# Shaping a minibinder for an archaeal glycine cleavage H protein

A phenylalanine ring sits on a strand of the target, with acidic side chains close by on either side. It belongs to a probable glycine cleavage system H protein from Archaea, here paired with a 93-residue minibinder. Nothing below comes from a laboratory measurement: the structures and the effects on binding are all computed.

The target, which may be one domain of the protein: MVEIEGHNLPEELYYTKDHTWARIEDNGTVTVGLDAYGAKAAGNIEFIDLPLDDDEFEAGEAFGSLESAKWVGGLLMPVSGTVIEVNENIEDDLDLLKSDPYGEGWLIKLKPNNLKDDLKSLVHGLDVSPWLKKEIENRKKK

The starting binder: MFRSIEDYKRVLREKGGFSEEAIEEVFSRMSEEVKRLILEYLEKLKNDEKIAILLFYRLQREQKKAKGNLTLEELRRVLERFYEKWEKREARR

The two are predicted to dock like this:
């Protein structure tokens, strides 16, 4: 678990550059959400649009979208796959995205179809801390 | 105010960051009737540029699922459901 300047990103998860996370579950499915840095950077989140069960997406494709006072953008697939579950609680309790981003704040679960190769493009393990530090420094130069 | 699809495309490029290719992939197969329906709903959504960008993410997904063949009736259902979600958001504000 890595915390830099108040941002907590578990090293066991896999991250896109756009701050979605992936957890590989014991049964081979993948759980996806918005990481703590992305959730905080978005500010007050007012609207989220998520897909349906059985929708298919490629890695890097937007599976949903999110709107806040400061930002509007896509929620990007960390790995290619088919959606098998969407978190029904999120639209009714958007605070979960900030209060429990890696637990109850999950967004979708999927059955991956190219997992081994897709994971190679993601930030994971010992790479998380230096990546996040650089992200924070780049934001400050802005 | 979105007076034309060209106004919408401009917001998508300038505020949404979408490439011309991504925008045309959605709109190039749409009839004028479909385009008029989209503009009608953008007005119902109060011409909010952030909401219009969210809608475009939804349109991308729906066009992909329909393999570029999204019918007028399918689009109307998509827009109605999106509008209902937006109404719930407005009620919470």
């Amino acid at each position: 678990m890595v915390e830099i300047e108040g941002h907590n990103l578990p090293e066991e998860l896999y991250y896109t550059k756009d701050h979605t996370w992936a957890r590989i579950e014991d049964n081979g499915t993948v759980t996806v959400g918005l990481d703590a840095y992305g959730a905080k950077a978005a500010g007050n989140i007012e609207f989220i649009d998520l897909p349906l069960d059985d929708d298919e997406f490629e890695a890097g494709e937007a599976f949903g979208s999110l709107e806040s006072a400061k930002w509007v953008g896509g929620l990007l697939m960390p790995v290619s796959g088919t959606v098998i579950e969407v978190n029904e609680n999120i639209e009714d309790d958007l605070d979960l995205l900030k209060s429990d981003p890696y637990g109850e704040g999950w967004l979708i679960k999927l059955k991956p179809n190219n997992l081994k190769d897709d994971l190679k493009s993601l930030v994971h393990g010992l790479d998380v801390s230096p990546w996040l530090k650089k992200e924070i420094e780049n934001r400050k130069k802005k | 105010m979105f007076r034309s699809i060209e106004d919408y495309k401009r917001v998508l490029r300038e505020k949404g960051g979408f490439s011309e290719e991504a925008i045309e992939e959605v709109f190039s197969r749409m009839s004028e009737e479909v385009k008029r329906l989209i503009l009608e709903y953008l007005e119902k959504l109060k011409n909010d540029e952030k909401i219009a960008i969210l809608l475009f993410y939804r349109l991308q997904r729906e066009q992909k699922k329909a393999k570029g063949n999204l019918t007028l009736e399918e689009l109307r259902r998509v827009l109605e459901r999106f509008y209902e979600k937006w109404e719930k958001r407005e009620a919470r504000r």

That ring is the target's Phe47, and the binder meets the surface around it mainly with its fourth and fifth helices. Each step makes one swap in the template, meaning the best binder so far.

## Lys65 to Ile

What happens when Lys65, on helix 4, becomes Ile? The predicted effect is negative. Lysine forms a salt bridge with the target's Asp55, which the uncharged isoleucine only grazes. The binder's Arg58 gains a hydrogen bond to the target backbone at Leu50, but that apparently cannot repay the lost charge pair.

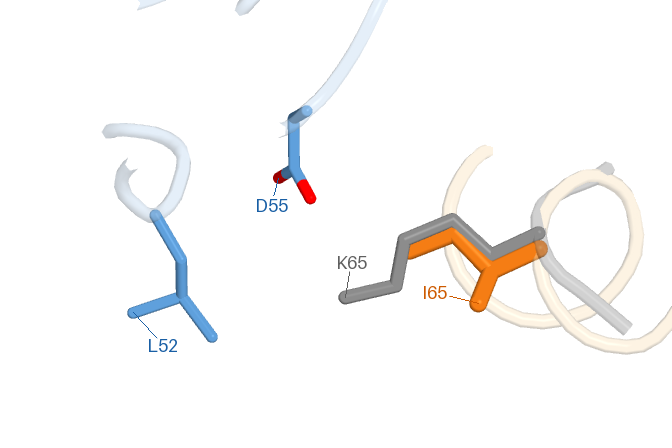
Lys65 to Ile, with the old side chain in gray, the new one in orange and the target's Leu52 and Asp55 in blue. These views use one predicted model apiece and draw its polar contacts as dashes; a bond that most other predictions lack is treated as absent in the text.

## Leu54 to Tyr

How does Tyr fare in place of Leu54, also on helix 4? It underperforms badly in silico. Leucine nestles against the target's Phe47, Ser65, Leu66, Glu67 and Val72. With tyrosine, the model cannot place the binder reliably, perhaps because a rigid, hydroxyl-tipped ring does not fit this space.

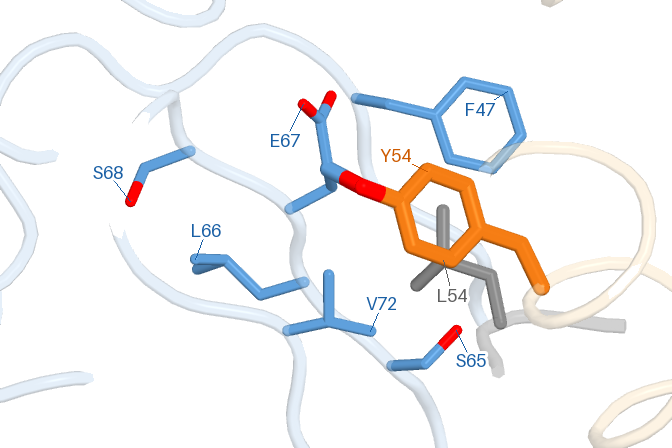
Leu54 to Tyr, with the target's Phe47, Ser65, Leu66, Glu67 and Val72.

## Arg89 to Glu

What does changing Arg89 to Glu do on helix 5? It is predicted to destabilize the complex. Both side chains touch the target's Phe47, but arginine's salt bridges to Glu46 and Glu67 disappear. A negative charge probably sits poorly beside these target acids.

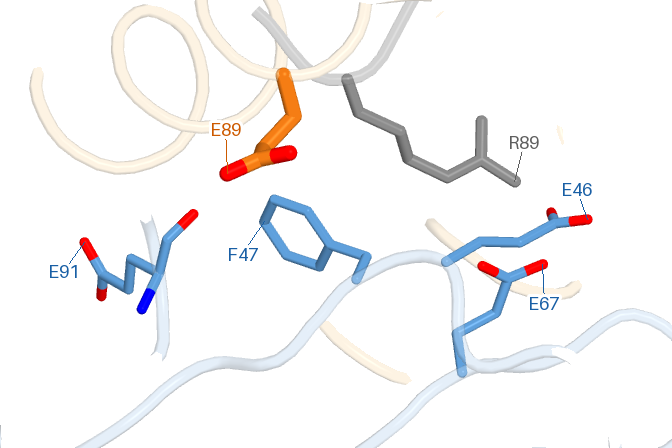
Arg89 to Glu, near the target's Glu46, Phe47, Glu67 and Glu91.

## Ala22 to Glu

And Ala22 to Glu, on helix 2? The prediction hardly moves. Neither residue keeps up any contact with the target, and the template retains alanine.

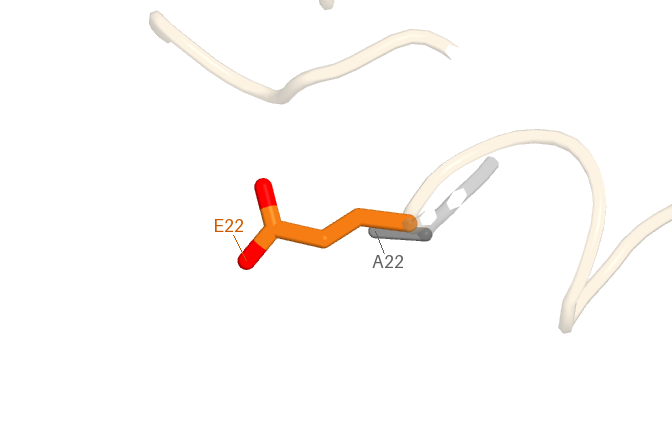
Ala22 to Glu, with no target residue close enough to draw.

## Phe82 to Glu

What follows when Phe82, on helix 5, becomes Glu? The design is less likely to bind, by the model. Ring-to-ring packing with the target's Phe47 gives way to a carboxylate near its Asp49, where the like charges presumably repel. The binder's Lys85 also loses its hydrogen bond to the target backbone at Ile48.

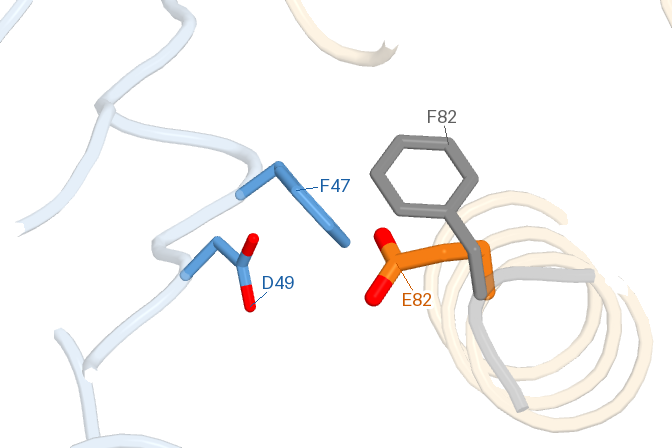
Phe82 to Glu, beside the target's Phe47 and Asp49.

## Arg92 to Lys

How does Lys compare with Arg92, at the end of helix 5? The two perform about equally in silico, so arginine stays. It only brushes the target's Glu46 and Glu91, while lysine keeps the charge and makes similarly faint contact with Glu91 and Asp92.

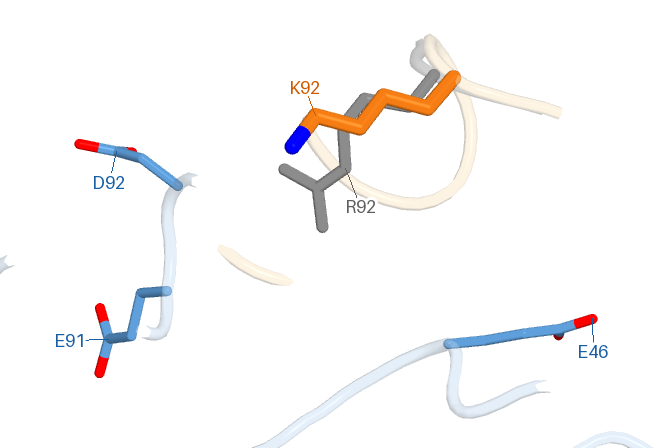
Arg92 to Lys, with the target's Glu46, Glu91 and Asp92.

## Leu54 to Ile

What comes of swapping Leu54 for its isomer, Ile? The swap is predicted to improve binding, and Ile54 enters the template. It touches the same target residues as leucine, so its own contacts do not explain the gain.

Moving the side chain's branch may let the helices settle differently. The binder's Ile51 now meets the target's Phe47, its Lys85 rests against the target's Glu91, and its Lys88 forms a salt bridge with the target's Asp92.

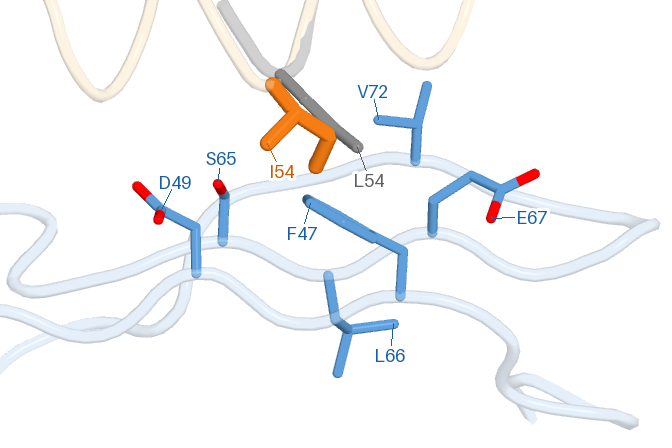
Leu54 to Ile, among the target's Phe47, Ser65, Leu66, Glu67 and Val72.

## Lys85 to Arg

What if Lys85, on helix 5, becomes Arg? The variant underperforms in silico. Arginine preserves the salt bridges to the target's Asp49 and Glu91 and the packing against Phe47, and it adds a hydrogen bond to the Ile48 backbone. These contacts leave the decline unexplained, a reminder that extra interactions need not improve a prediction.

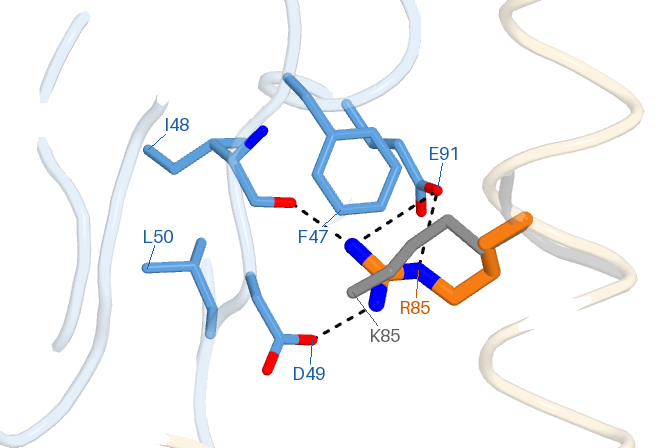
Lys85 to Arg, with the target's Phe47, Ile48, Asp49 and Glu91.

## Ile54 to Lys

How does the complex respond to Lys in place of Ile54? The predicted effect is strongly negative. Isoleucine lies between the target's Phe47 and the strand bearing Ser65 to Glu67, whereas lysine yields no dependable bound arrangement. The likely cost is pulling a charged group out of water into a closely packed spot.

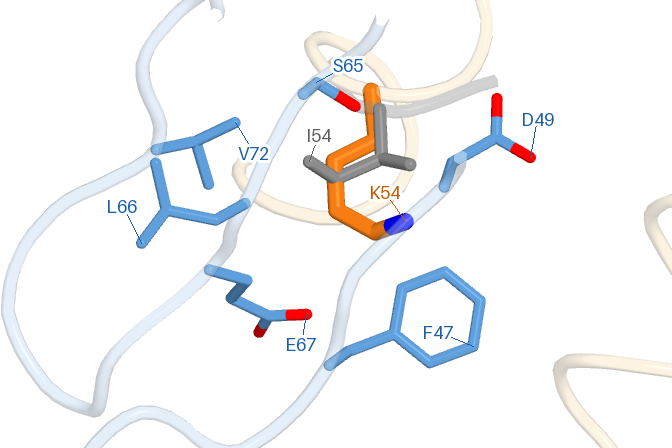
Ile54 to Lys, with the target's Phe47, Asp49, Ser65, Glu67 and Val72.

## Arg61 to Ile

Where does changing Arg61 to Ile, on helix 4, lead? It is predicted to stabilize the complex, and Ile61 is carried forward. Arginine pairs with the target's Asp49 and leans on Phe57 and Phe63, while isoleucine keeps just the Phe57 contact.

A compact hydrocarbon may suit this aromatic patch better than a long, charged chain. The lost salt bridge may also be dispensable, since the binder's Arg58 and Lys85 already pair with that acid. Arg58 additionally gains a hydrogen bond to the target's Leu50 backbone.

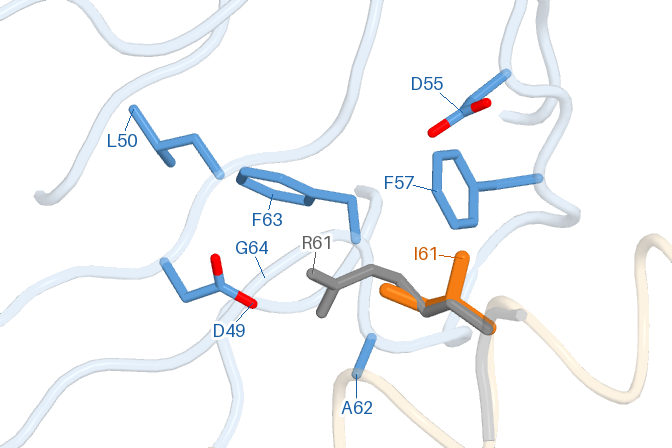
Arg61 to Ile, near the target's Asp49, Leu50, Phe57 and Phe63.

## Ile61 to Trp

What about Trp in place of Ile61? This is predicted to impair binding. Tryptophan still meets the target's Phe57 and extends to Asp55, but the binder's Lys65 loses its packing against that aspartate. The large ring may be crowding a useful neighbor.

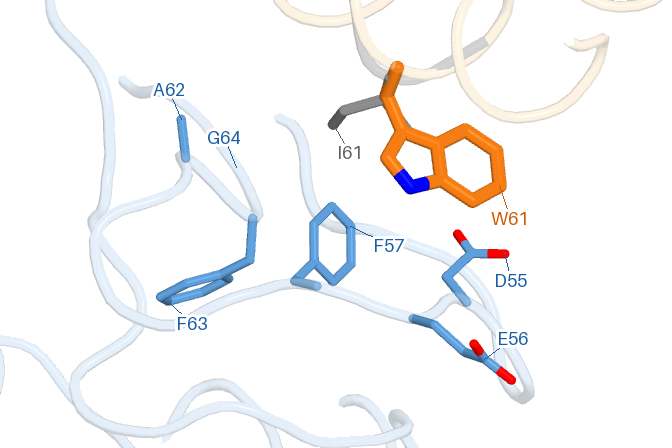
Ile61 to Trp, with the target's Asp55, Phe57 and Phe63.

## Ile54 to Met

How does Met compare with Ile54? It outperforms isoleucine in silico, so the template now carries Met54 alongside Ile61. Methionine keeps the target's Phe47, Ser65, Leu66 and Glu67, leaves Val72, and reaches Ile48 and Asp49. Its flexible, unbranched chain plausibly follows the strands more closely while staying nonpolar.

Contacts shift elsewhere too. The binder's Lys50 picks up the target's Ala69, and its Arg89 trades packing against the target's Glu46 for Leu94.

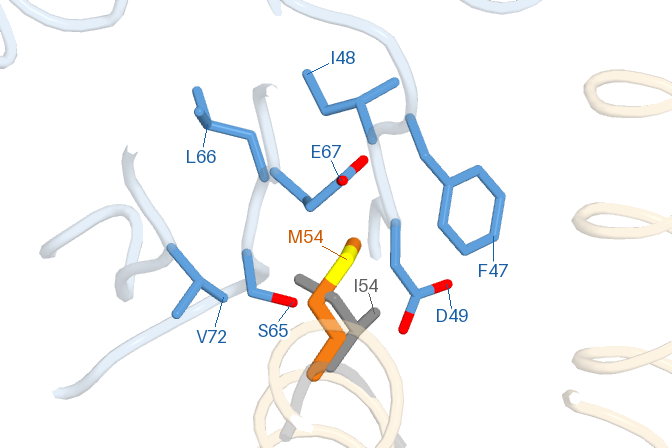
Ile54 to Met, among the target's Phe47, Ile48, Asp49, Ser65, Leu66, Glu67 and Val72.

## Arg36 to Glu

What does the charge reversal of Arg36 to Glu do on helix 3? The predicted effect is essentially neutral. Neither side chain has a lasting partner on the target, and Arg36 remains.

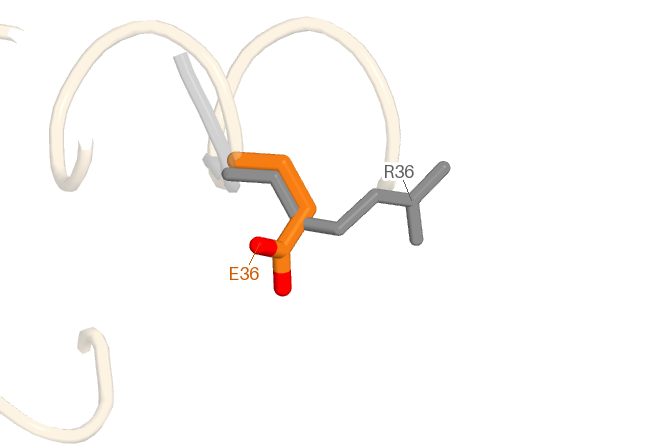
Arg36 to Glu, with no target residue within drawing range.

## Met54 to Gln

What happens when Met54 becomes the similarly sized Gln? Binding becomes less likely, by the model. Glutamine hydrogen bonds to the target's Ser65 and to the backbone at Phe47 and Ser65. It touches Val72 but gives up packing against Ile48, Asp49 and Leu66. The new bonds probably fail to cover both that loss and the cost of stripping water from an amide.

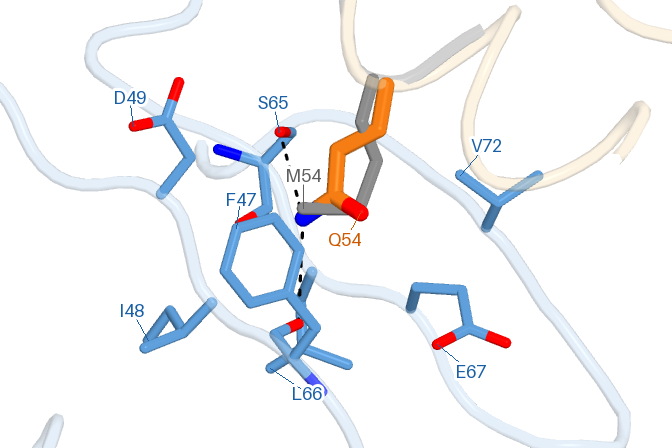
Met54 to Gln, with the target's Phe47, Ile48, Asp49, Ser65, Leu66 and Val72.

## Ile51 to Leu

And Ile51 to Leu, on helix 4? The result is roughly a tie in silico. The side chain moves from the target's Glu67 to Phe47, seemingly an even trade, and the template keeps isoleucine.

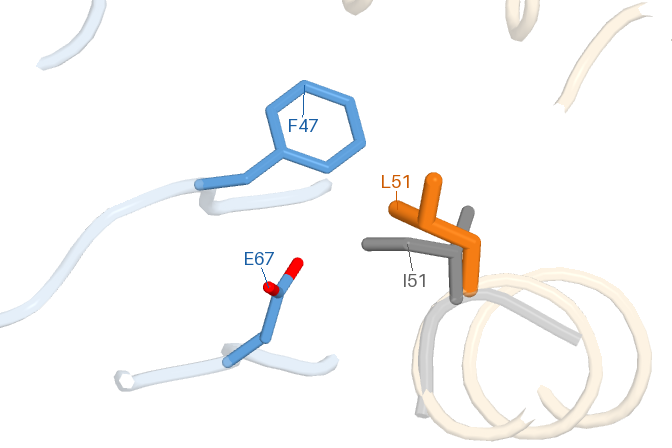
Ile51 to Leu, beside the target's Phe47 and Glu67.

## Arg58 to Trp

How does Trp fare in place of Arg58, on helix 4? It is predicted to destabilize the complex severely. Arginine supplies a salt bridge to the target's Asp49 and a hydrogen bond to the Leu50 backbone. Tryptophan forfeits both and lies against Pro51 instead. Contacts also rearrange along helix 5, suggesting that the disturbance spreads across the interface.

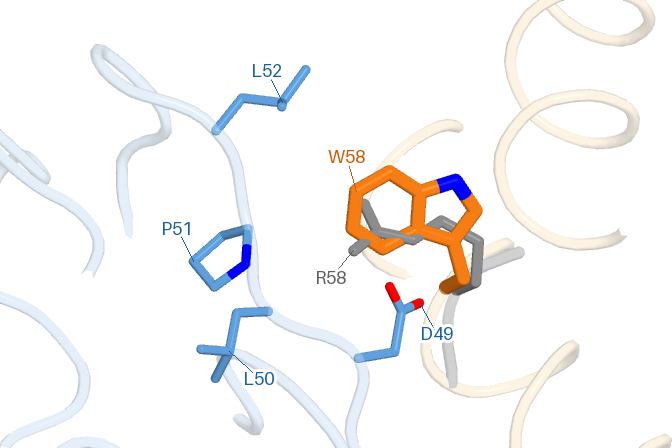
Arg58 to Trp, near the target's Asp49, Leu50, Pro51 and Leu52.

## Lys88 to Asn

What if Lys88, on helix 5, becomes Asn? Predicted binding stays about level, and lysine is retained. Its salt bridge to the target's Asp92 vanishes with no steady contact in its place, so this pairing probably contributes little.

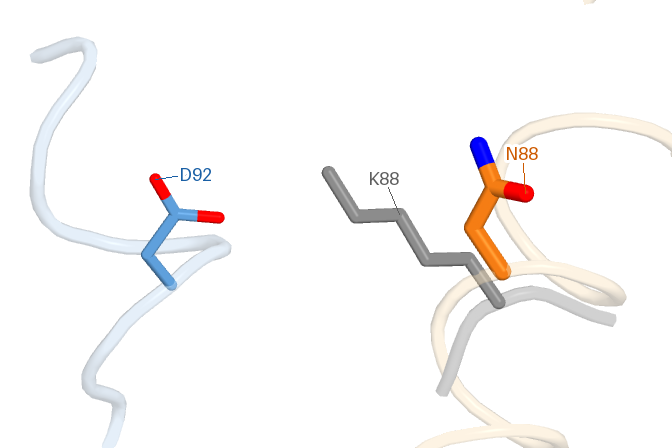
Lys88 to Asn, with the target's Asp92.

## The design with Leu54 to Met and Arg61 to Ile

The best binder of the series: MFRSIEDYKRVLREKGGFSEEAIEEVFSRMSEEVKRLILEYLEKLKNDEKIAIMLFYRLQIEQKKAKGNLTLEELRRVLERFYEKWEKREARR

It differs from the start only at Met54 and Ile61, yet outperforms it by a wide margin in silico. Its interface is modelled with confidence, and in this structure Ile61 touches the target's Phe63 as well as Phe57.

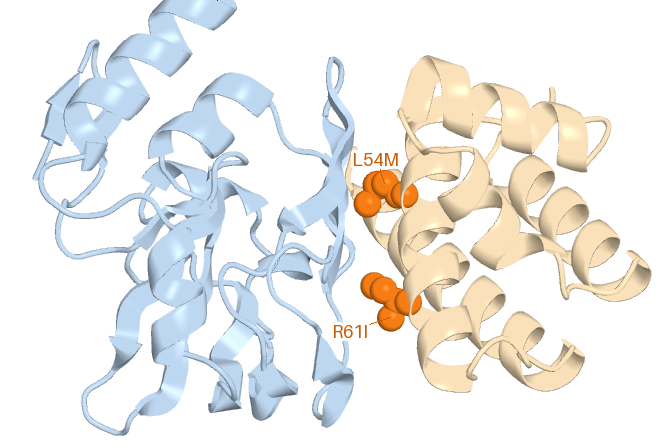
The final complex, with the target in pale blue, the binder in pale orange and the changed side chains, Met54 and Ile61, as orange spheres.

## What this target wants from a binder

The predictions favor nonpolar packing flanked by positive charges. Binder position 54, against the target's Phe47 and Ser65 to Glu67, does best with a medium-sized hydrophobic chain: Met first, then Ile, then Leu. Gln falls short of Met, and Tyr and Lys are heavily penalized. At position 61, facing the target's Phe57, compact Ile is preferred to Arg or Trp. At position 82, the predictions favor Phe against the target's Phe47 over an acid beside Asp49.

Around that core, they favor keeping the binder's Arg58 and Lys85 opposite the target's Asp49, its Lys65 opposite Asp55, and its Arg89 near Glu46. The swaps to avoid here are Trp at 58 above all, along with Ile at 65, Glu at 89 and even Arg at 85. The binder's Lys50 and Tyr57 also hydrogen bond to the target backbone, though no swap tests them. Positions 22, 36, 51, 88 and 92 tolerate the changes tried, with little predicted effect on binding.